The target is 7,8-dihydroneopterin aldolase, a folate biosynthesis enzyme, from Chloroflexota. The site comprises a helix end, neighbouring loops and the C-terminal tail, and the binder is a nanobody. All structures and outcomes described here are predictions from a structural model and have not been verified by experiment.

Target sequence: MKSKKSDLIFLEGMRFYAFHGNNVEERTSGQPFVVDLEAKIDLLAAGISDNLSDTVSYTHLYKVVKSEMEASPKSLLESVANSIAQKILDSYPIDEIKVRLKKTNPPIKGACLSGAGVEVVRVRTGHQDSAPAKPLLL

Starting nanobody: QVQLQESGGGLVQPGGSLRLSCAASGSSISDLRMGWYRQPPGKQREWVATIFVSGKTKYADSVKGRFAISRDNAKNTVYLQMNDLKPEDTAVYYCNAERFDGESWGQGTQVTVSS

Predicted starting complex, target first:
């Protein structure tokens, strides 16, 4: 029977040293980050067939995260997390993705906390209900 | 900004085949999620098939097993091979490129499946 709950592929605790941040110290010295990822995709077909072609490799998902985290620094974690999410949705047949990105030692004076960050949820777009726009003229 | 132009539509008998092409210009499609949609007479446009940057594909249930989407990045072109065509496949077919920051559509090509 078809499951009513969303199946997930996940990666937890992906650690990177990177230079994202709004402060000069963050951009010049860098800091540790942790990324968590949950990708909603129906896993029933792969569970029956035992074929890799019926699923998405978490190794490939990790490589996308690594590439985006090690790219040119951004000021906002919202921008980094959004870029990870959108790149994955464009690359693989994933319905919805949650990306959690945090600084594990954020440069907040006097703060005593385990980390600070953002969590974004993105859903793959692709359904259109209207006629397309006219082609652009040269 | 990518510009898309479909070709290959026409009149075909039930059970026949057509191959649609979507030529892209202005920028490369190699990093884009590409798709085909169709608008049957008097109905809303509906999704047909998607090819992802990884090369993985998805299809609407109504065309699964009969249609195949593919891409040739060197020619900057996406294809839709349509086999075992049925009268309900009659529609204007549109090529689409999607990103988070916008989308591009072709002008459409008519496919008519009739005896």

Numbering is sequential along each chain and follows no antibody scheme. Every change is made in the nanobody, and each variant is compared with the template, the best design so far.

## Variant 1: positions 56 and 58

Lys56Tyr and Lys58Arg, both in CDR2, are together predicted to be helpful. Like the lysine, Tyr56 hydrogen-bonds to the backbone of target Thr55 and touches Pro93, but it also packs against Thr55, Val56 and Tyr92. An aromatic ring plausibly suits this largely nonpolar patch. Arg58 stays on target Pro93, without the lysine's proximity to the like-charged Arg124. The pose also shifts, and neither change can be credited alone. Both enter the template.

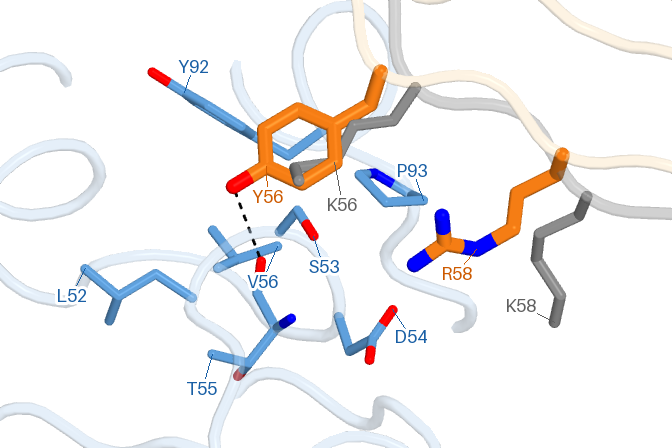
Lys56Tyr and Lys58Arg near target Thr55, Val56, Tyr92 and Pro93, with old side chains gray, new ones orange and target residues blue. These views use one predicted model apiece and draw its polar contacts as dashes; the text counts only contacts that most of the models share.

## Variant 2: positions 52 and 100

With Phe52Glu and Phe100Asn, the nanobody is expected to be a much weaker binder. In the template, Phe52 of CDR2 lies against target Ser91, Tyr92, Pro93 and Arg124, while Phe100 of CDR3 rests on Gln86. The variant has no reliable pose, perhaps because two packing rings give way to polar groups.

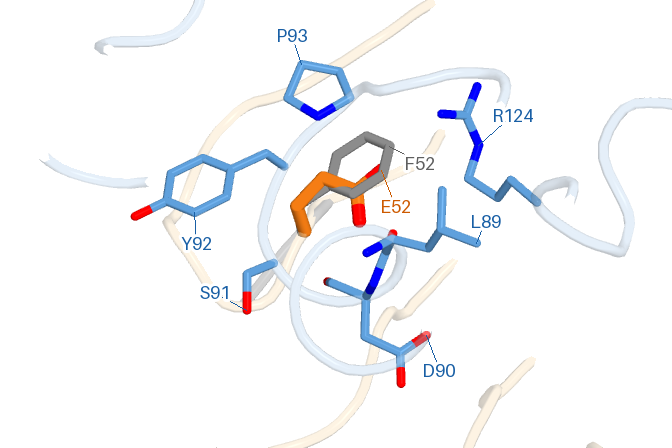
Phe52Glu, superimposed on the template's pose, near target Ser91, Tyr92, Pro93 and Arg124.

## Variant 3: positions 54 and 100

Ser54Pro with Phe100Asp is predicted to be very harmful. Ser54 of CDR2 normally forms a backbone hydrogen bond with target Ser91, and proline has no amide hydrogen to donate. Asp100 also replaces the ring on target Gln86. Either could explain why the model cannot place the nanobody with confidence.

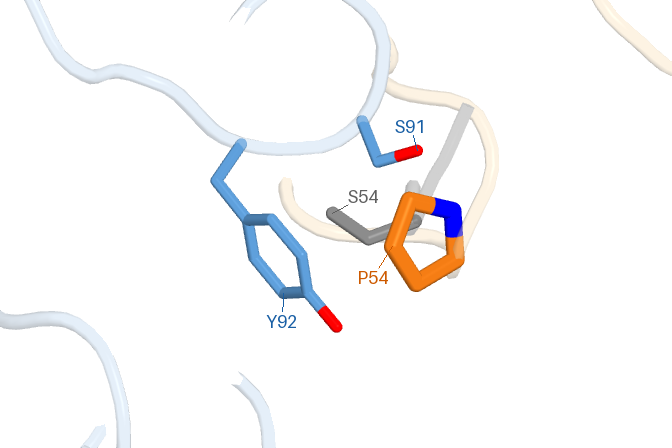
Ser54Pro beside target Ser91 and Tyr92.

## Variant 4: position 33

Arg33Leu alone gives what is expected to be a far weaker binder. Arg33 of CDR1 forms a salt bridge with target Asp90, hydrogen-bonds to the Thr125 backbone and packs against Arg124 despite their shared charge. Leucine can supply neither polar interaction, which probably explains the loss of a defined pose.

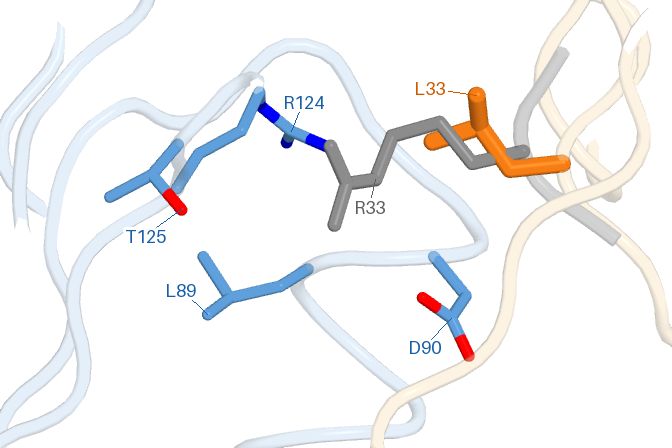
Arg33Leu near target Asp90, Arg124 and Thr125.

## Variant 5: position 54

Ser54Ala is expected to make a stronger binder. Alanine gives up the hydroxyl's hydrogen bond to the backbone of target Ser91, but keeps the bond between the two backbones and packs on Ser91 as well as Tyr92. A close fit apparently matters more here than the hydroxyl. Elsewhere, the nanobody's Arg58 comes near target Arg124. Ala54 is carried forward.

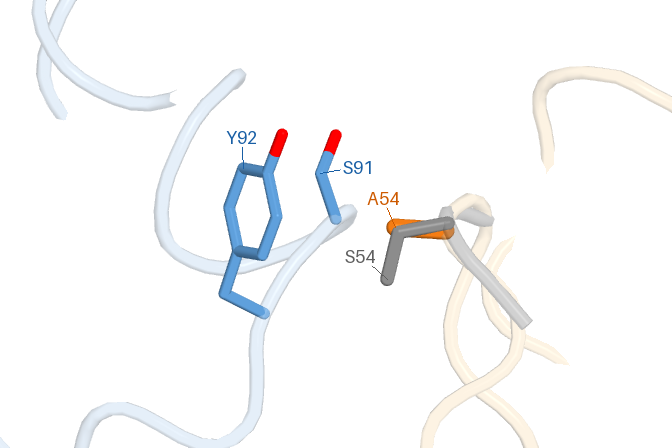
Ser54Ala beside target Ser91 and Tyr92.

## Variant 6: position 102

Gly102Asn, in CDR3, is predicted to be harmless but brings no gain. Neither residue makes a lasting contact with the target. The nanobody's Arg58 is no longer close to target Arg124, with no evident benefit, and the template keeps Gly102.

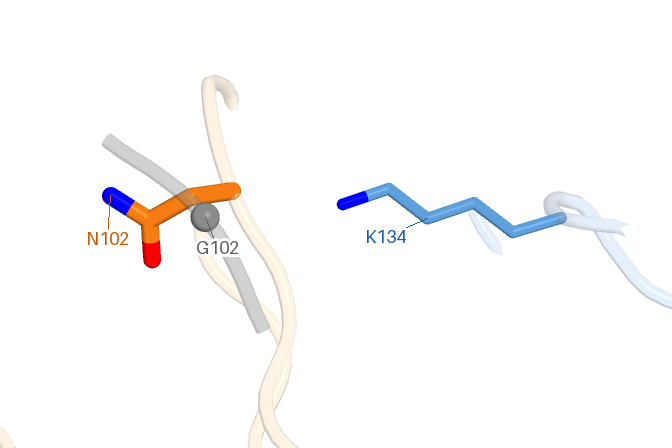
Gly102Asn with target Lys134.

## Variant 7: positions 52 and 53

Combining Phe52Asp and Val53Leu is predicted to do severe harm. The template's Val53 packs on target Asp90 and Ser91 and shares a backbone hydrogen bond with Asp90. Leucine may crowd that fit, while Asp52 trades a broad ring for a short acid. No dependable pose emerges.

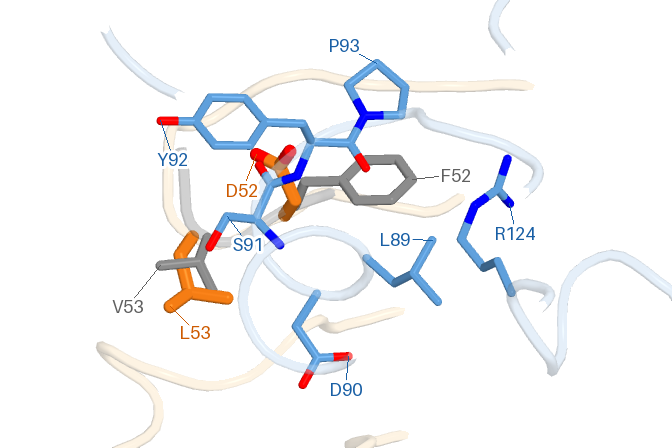
Phe52Asp and Val53Leu, superimposed on the template's pose, near target Asp90 to Pro93 and Arg124.

## Variant 8: positions 52 and 53

A much weaker binder is expected from Phe52Met with Val53Ser. Methionine is hydrophobic but lacks a flat face for the surface around target Pro93, and serine offers Asp90 and Ser91 less packing than valine. Either loss might account for the uncertain pose.

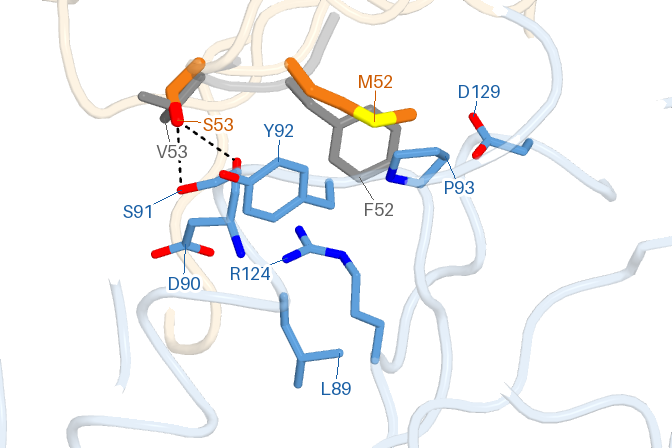
Phe52Met and Val53Ser near target Asp90 to Pro93 and Arg124.

## Variant 9: positions 52 and 56

Phe52Tyr and Tyr56Arg are jointly predicted to be highly harmful. Position 52 gains only a hydroxyl, though there may be no room for it. Arg56 removes the ring that covers target Val56, Tyr92 and Pro93. With no credible pose, the contacts cannot distinguish these explanations.

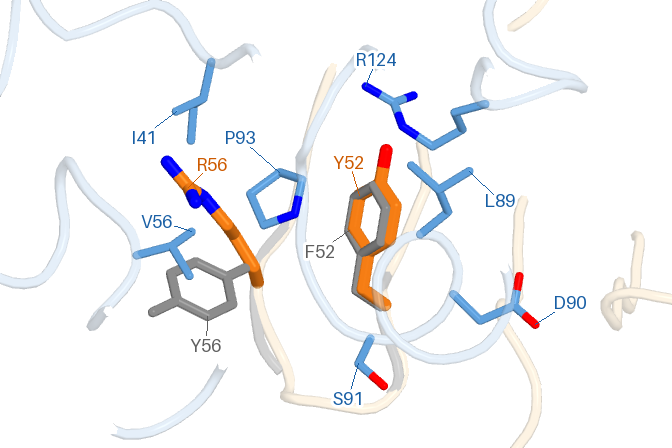
Phe52Tyr and Tyr56Arg, superimposed on the template's pose, near target Val56, Ser91, Pro93 and Arg124.

## Variant 10: positions 33 and 58

The variant carrying Arg33Ser and Arg58Gly is expected to bind far more weakly. Serine cannot reproduce the salt bridge to target Asp90, and glycine removes a side chain that packs on Pro93 and hydrogen-bonds to its backbone. The placement becomes unreliable, and given variant 4, losing Arg33 may be sufficient cause.

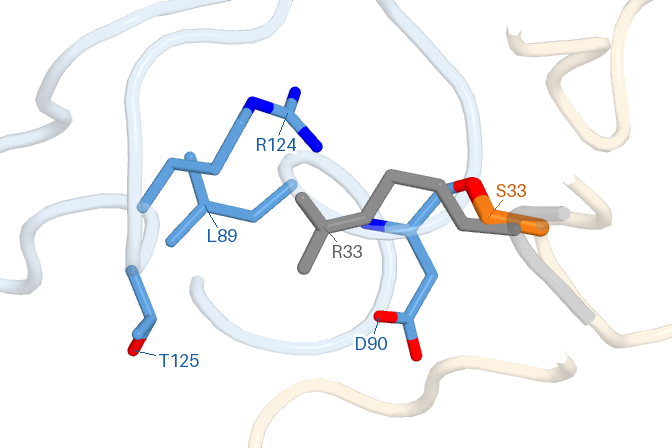
Arg33Ser near target Asp90, Arg124 and Thr125.

## Variant 11: positions 52 and 56

Pairing Phe52Tyr with Tyr56Leu is predicted to be very harmful. Leucine is nonpolar, but may not cover target Val56, Tyr92 and Pro93 as the ring does, and no convincing pose results. Since variant 9 shares both the gain of Tyr52 and the loss of Tyr56, either could be responsible.

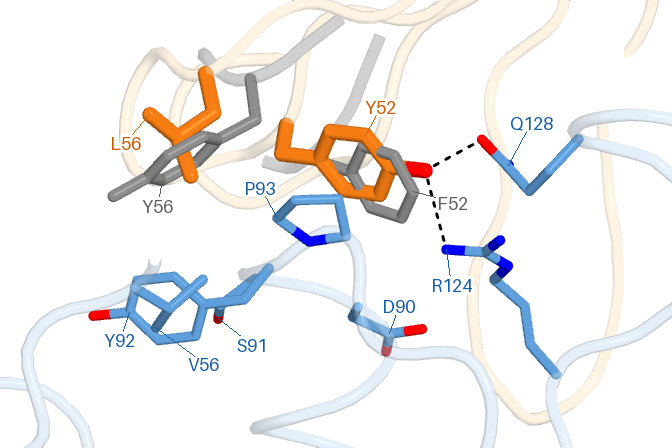
Phe52Tyr and Tyr56Leu near target Val56, Tyr92, Pro93 and Arg124.

## Variant 12: positions 33 and 98

Arg33Ala with Glu98Arg is expected to yield a much weaker binder. The template's Glu98, in CDR3, only grazes target Thr125 and Gly126, whereas Arg33 holds both Asp90 and Thr125. The loss of a clear pose therefore more likely stems from Ala33, for which the new arginine does not compensate.

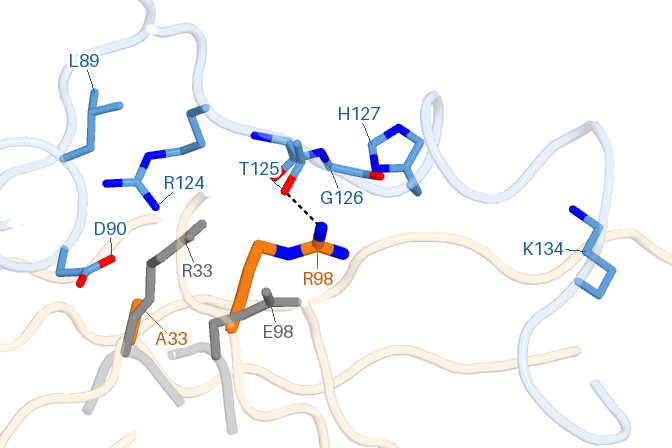
Arg33Ala and Glu98Arg near target Asp90, Arg124, Thr125 and Gly126.

## Variant 13: position 33

On its own, Arg33Gln is predicted to be severely harmful. Glutamine can donate hydrogen bonds, but it is shorter and uncharged, so it cannot form the salt bridge with target Asp90. The model finds no settled pose, suggesting that polarity is not enough here.

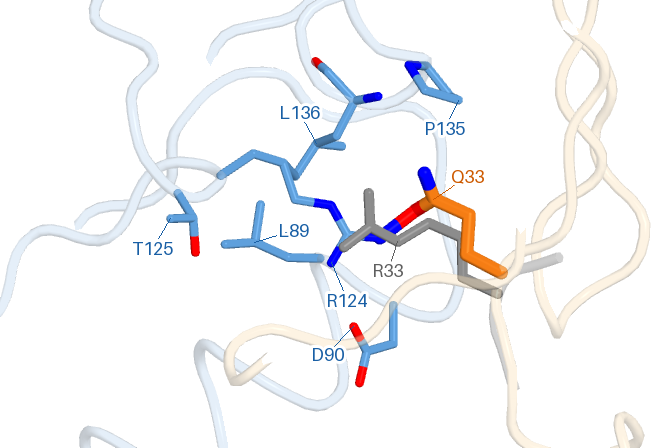
Arg33Gln near target Asp90, Arg124 and Thr125.

## Variant 14: positions 33 and 52

Arg33Pro and Phe52Ile produce what is expected to be a far weaker binder. Proline removes the polar links to target Asp90 and Thr125, and branched isoleucine may fit poorly where the ring meets Tyr92 and Pro93. The nanobody can no longer be positioned reliably.

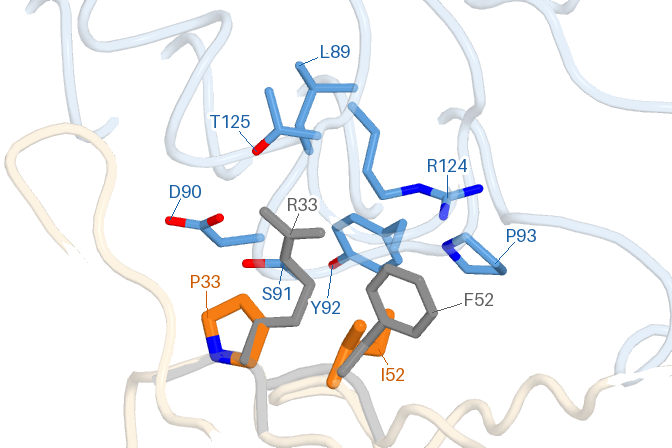
Arg33Pro and Phe52Ile, superimposed on the template's pose, near target Asp90, Pro93, Arg124 and Thr125.

## Variant 15: positions 98 and 100

Glu98Arg together with Phe100Gly is predicted to be helpful. Where glutamate made only glancing contact, Arg98 packs on target Thr125 and hydrogen-bonds to it. Gly100 gives up the packing on target Gln86, but its backbone hydrogen-bonds to Asp90, perhaps because glycine lets the loop approach more closely. The nanobody's Arg58 also ceases to lie near target Arg124. The individual contributions are unresolved, and both changes join the template.

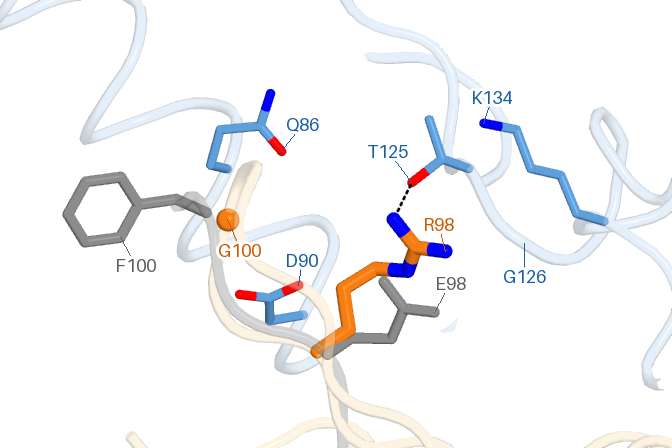
Glu98Arg and Phe100Gly near target Gln86, Asp90 and Thr125.

## Variant 16: positions 58 and 98

With Arg58Asp and Arg98Gly, a weaker binder is expected. Asp58 loses the packing on target Pro93 and only brushes Arg124 and His127, despite carrying the opposite charge to Arg124. Gly98 loses the hold on target Thr125 and scarcely reaches Asp90. The pose shifts, and new packing of the nanobody's Ala54 on target Ser91 apparently does not offset these losses.

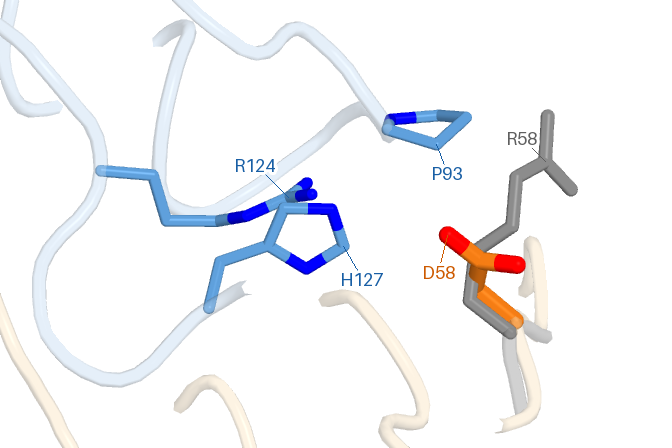
Arg58Asp near target Pro93, Arg124 and His127.

## Variant 17: positions 33 and 52

The pair Arg33Lys and Phe52Asn is predicted to be very harmful. Lysine keeps the charge that complements target Asp90, but lacks arginine's forked hydrogen-bonding group. Asparagine removes the ring from target Tyr92 and Pro93. No trustworthy pose remains, although whether lysine alone would be tolerated is unknown.

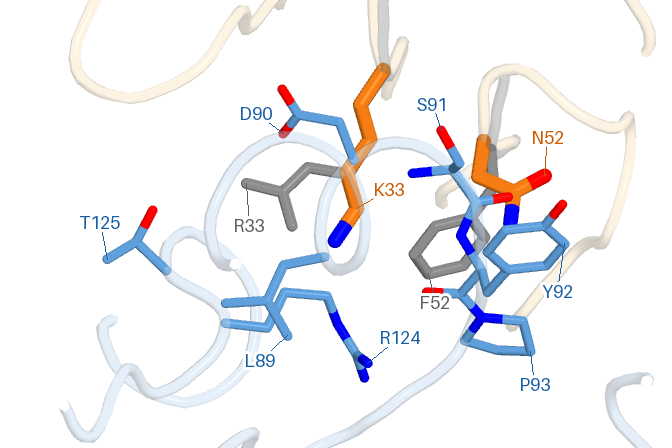
Arg33Lys and Phe52Asn, superimposed on the template's pose, near target Asp90, Pro93, Arg124 and Thr125.

## Variant 18: position 30

Ser30Lys, in CDR1, is predicted to be neutral. Neither side chain consistently touches the target, so the added charge presumably finds no partner. The template is unchanged.

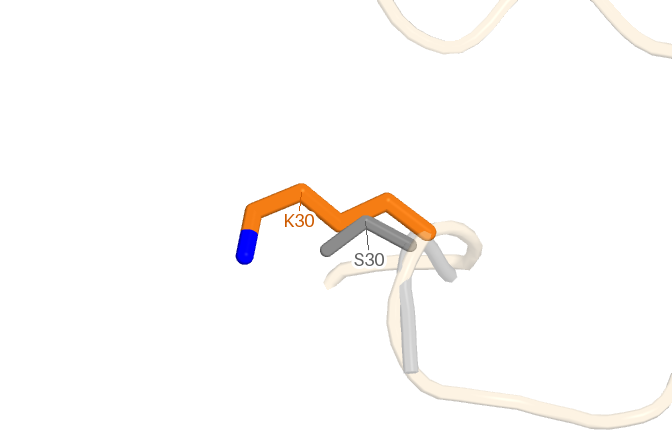
Ser30Lys, with no target residue near enough to be shown.

## What the target favors

The best design is variant 15, which carries Ser54Ala, Lys56Tyr, Lys58Arg, Glu98Arg and Phe100Gly. Its interface is modelled with confidence, and it is expected to be a much stronger binder than the starting nanobody.

Final nanobody: QVQLQESGGGLVQPGGSLRLSCAASGSSISDLRMGWYRQPPGKQREWVATIFVAGYTRYADSVKGRFAISRDNAKNTVYLQMNDLKPEDTAVYYCNARRGDGESWGQGTQVTVSS

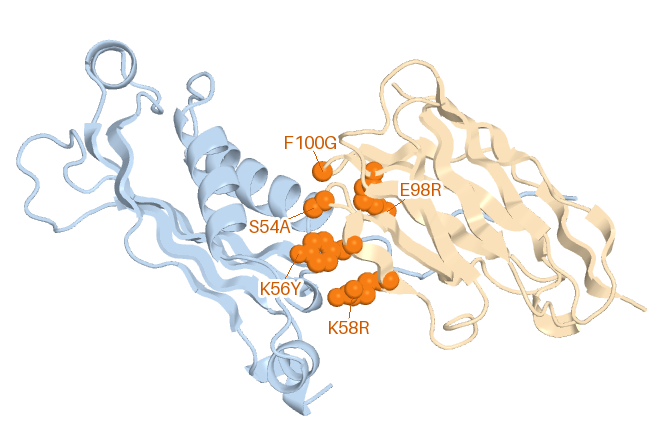
The final complex, with the target pale blue, the nanobody pale orange and side chains that differ from the start as orange spheres.

The predictions favor an arginine at nanobody position 33, linking target Asp90 to the Thr125 backbone. In CDR2 they favor Phe52 and Tyr56 on the surface around target Tyr92 and Pro93, with Arg58 alongside. Compact side chains, Val53 and Ala54, suit the stretch that pairs with the backbone of target Asp90 and Ser91. The case for Phe52 is less direct than that for Arg33, since it is never replaced alone.

In CDR3, the favored combination is Arg98 against target Thr125 and Gly100 against Asp90, with Asp101 hydrogen-bonding to Gln86. The framework residues Tyr37, Trp47 and Trp105, none of them varied, meet target Gly126, His127 and Ala133 respectively.

The predictions argue against replacing Arg33, disturbing the two CDR2 rings, or shortening Arg58 and Arg98 together, and proline at position 54 is suspect. The changes at positions 30 and 102, which lack steady target contacts, offer no predicted gain.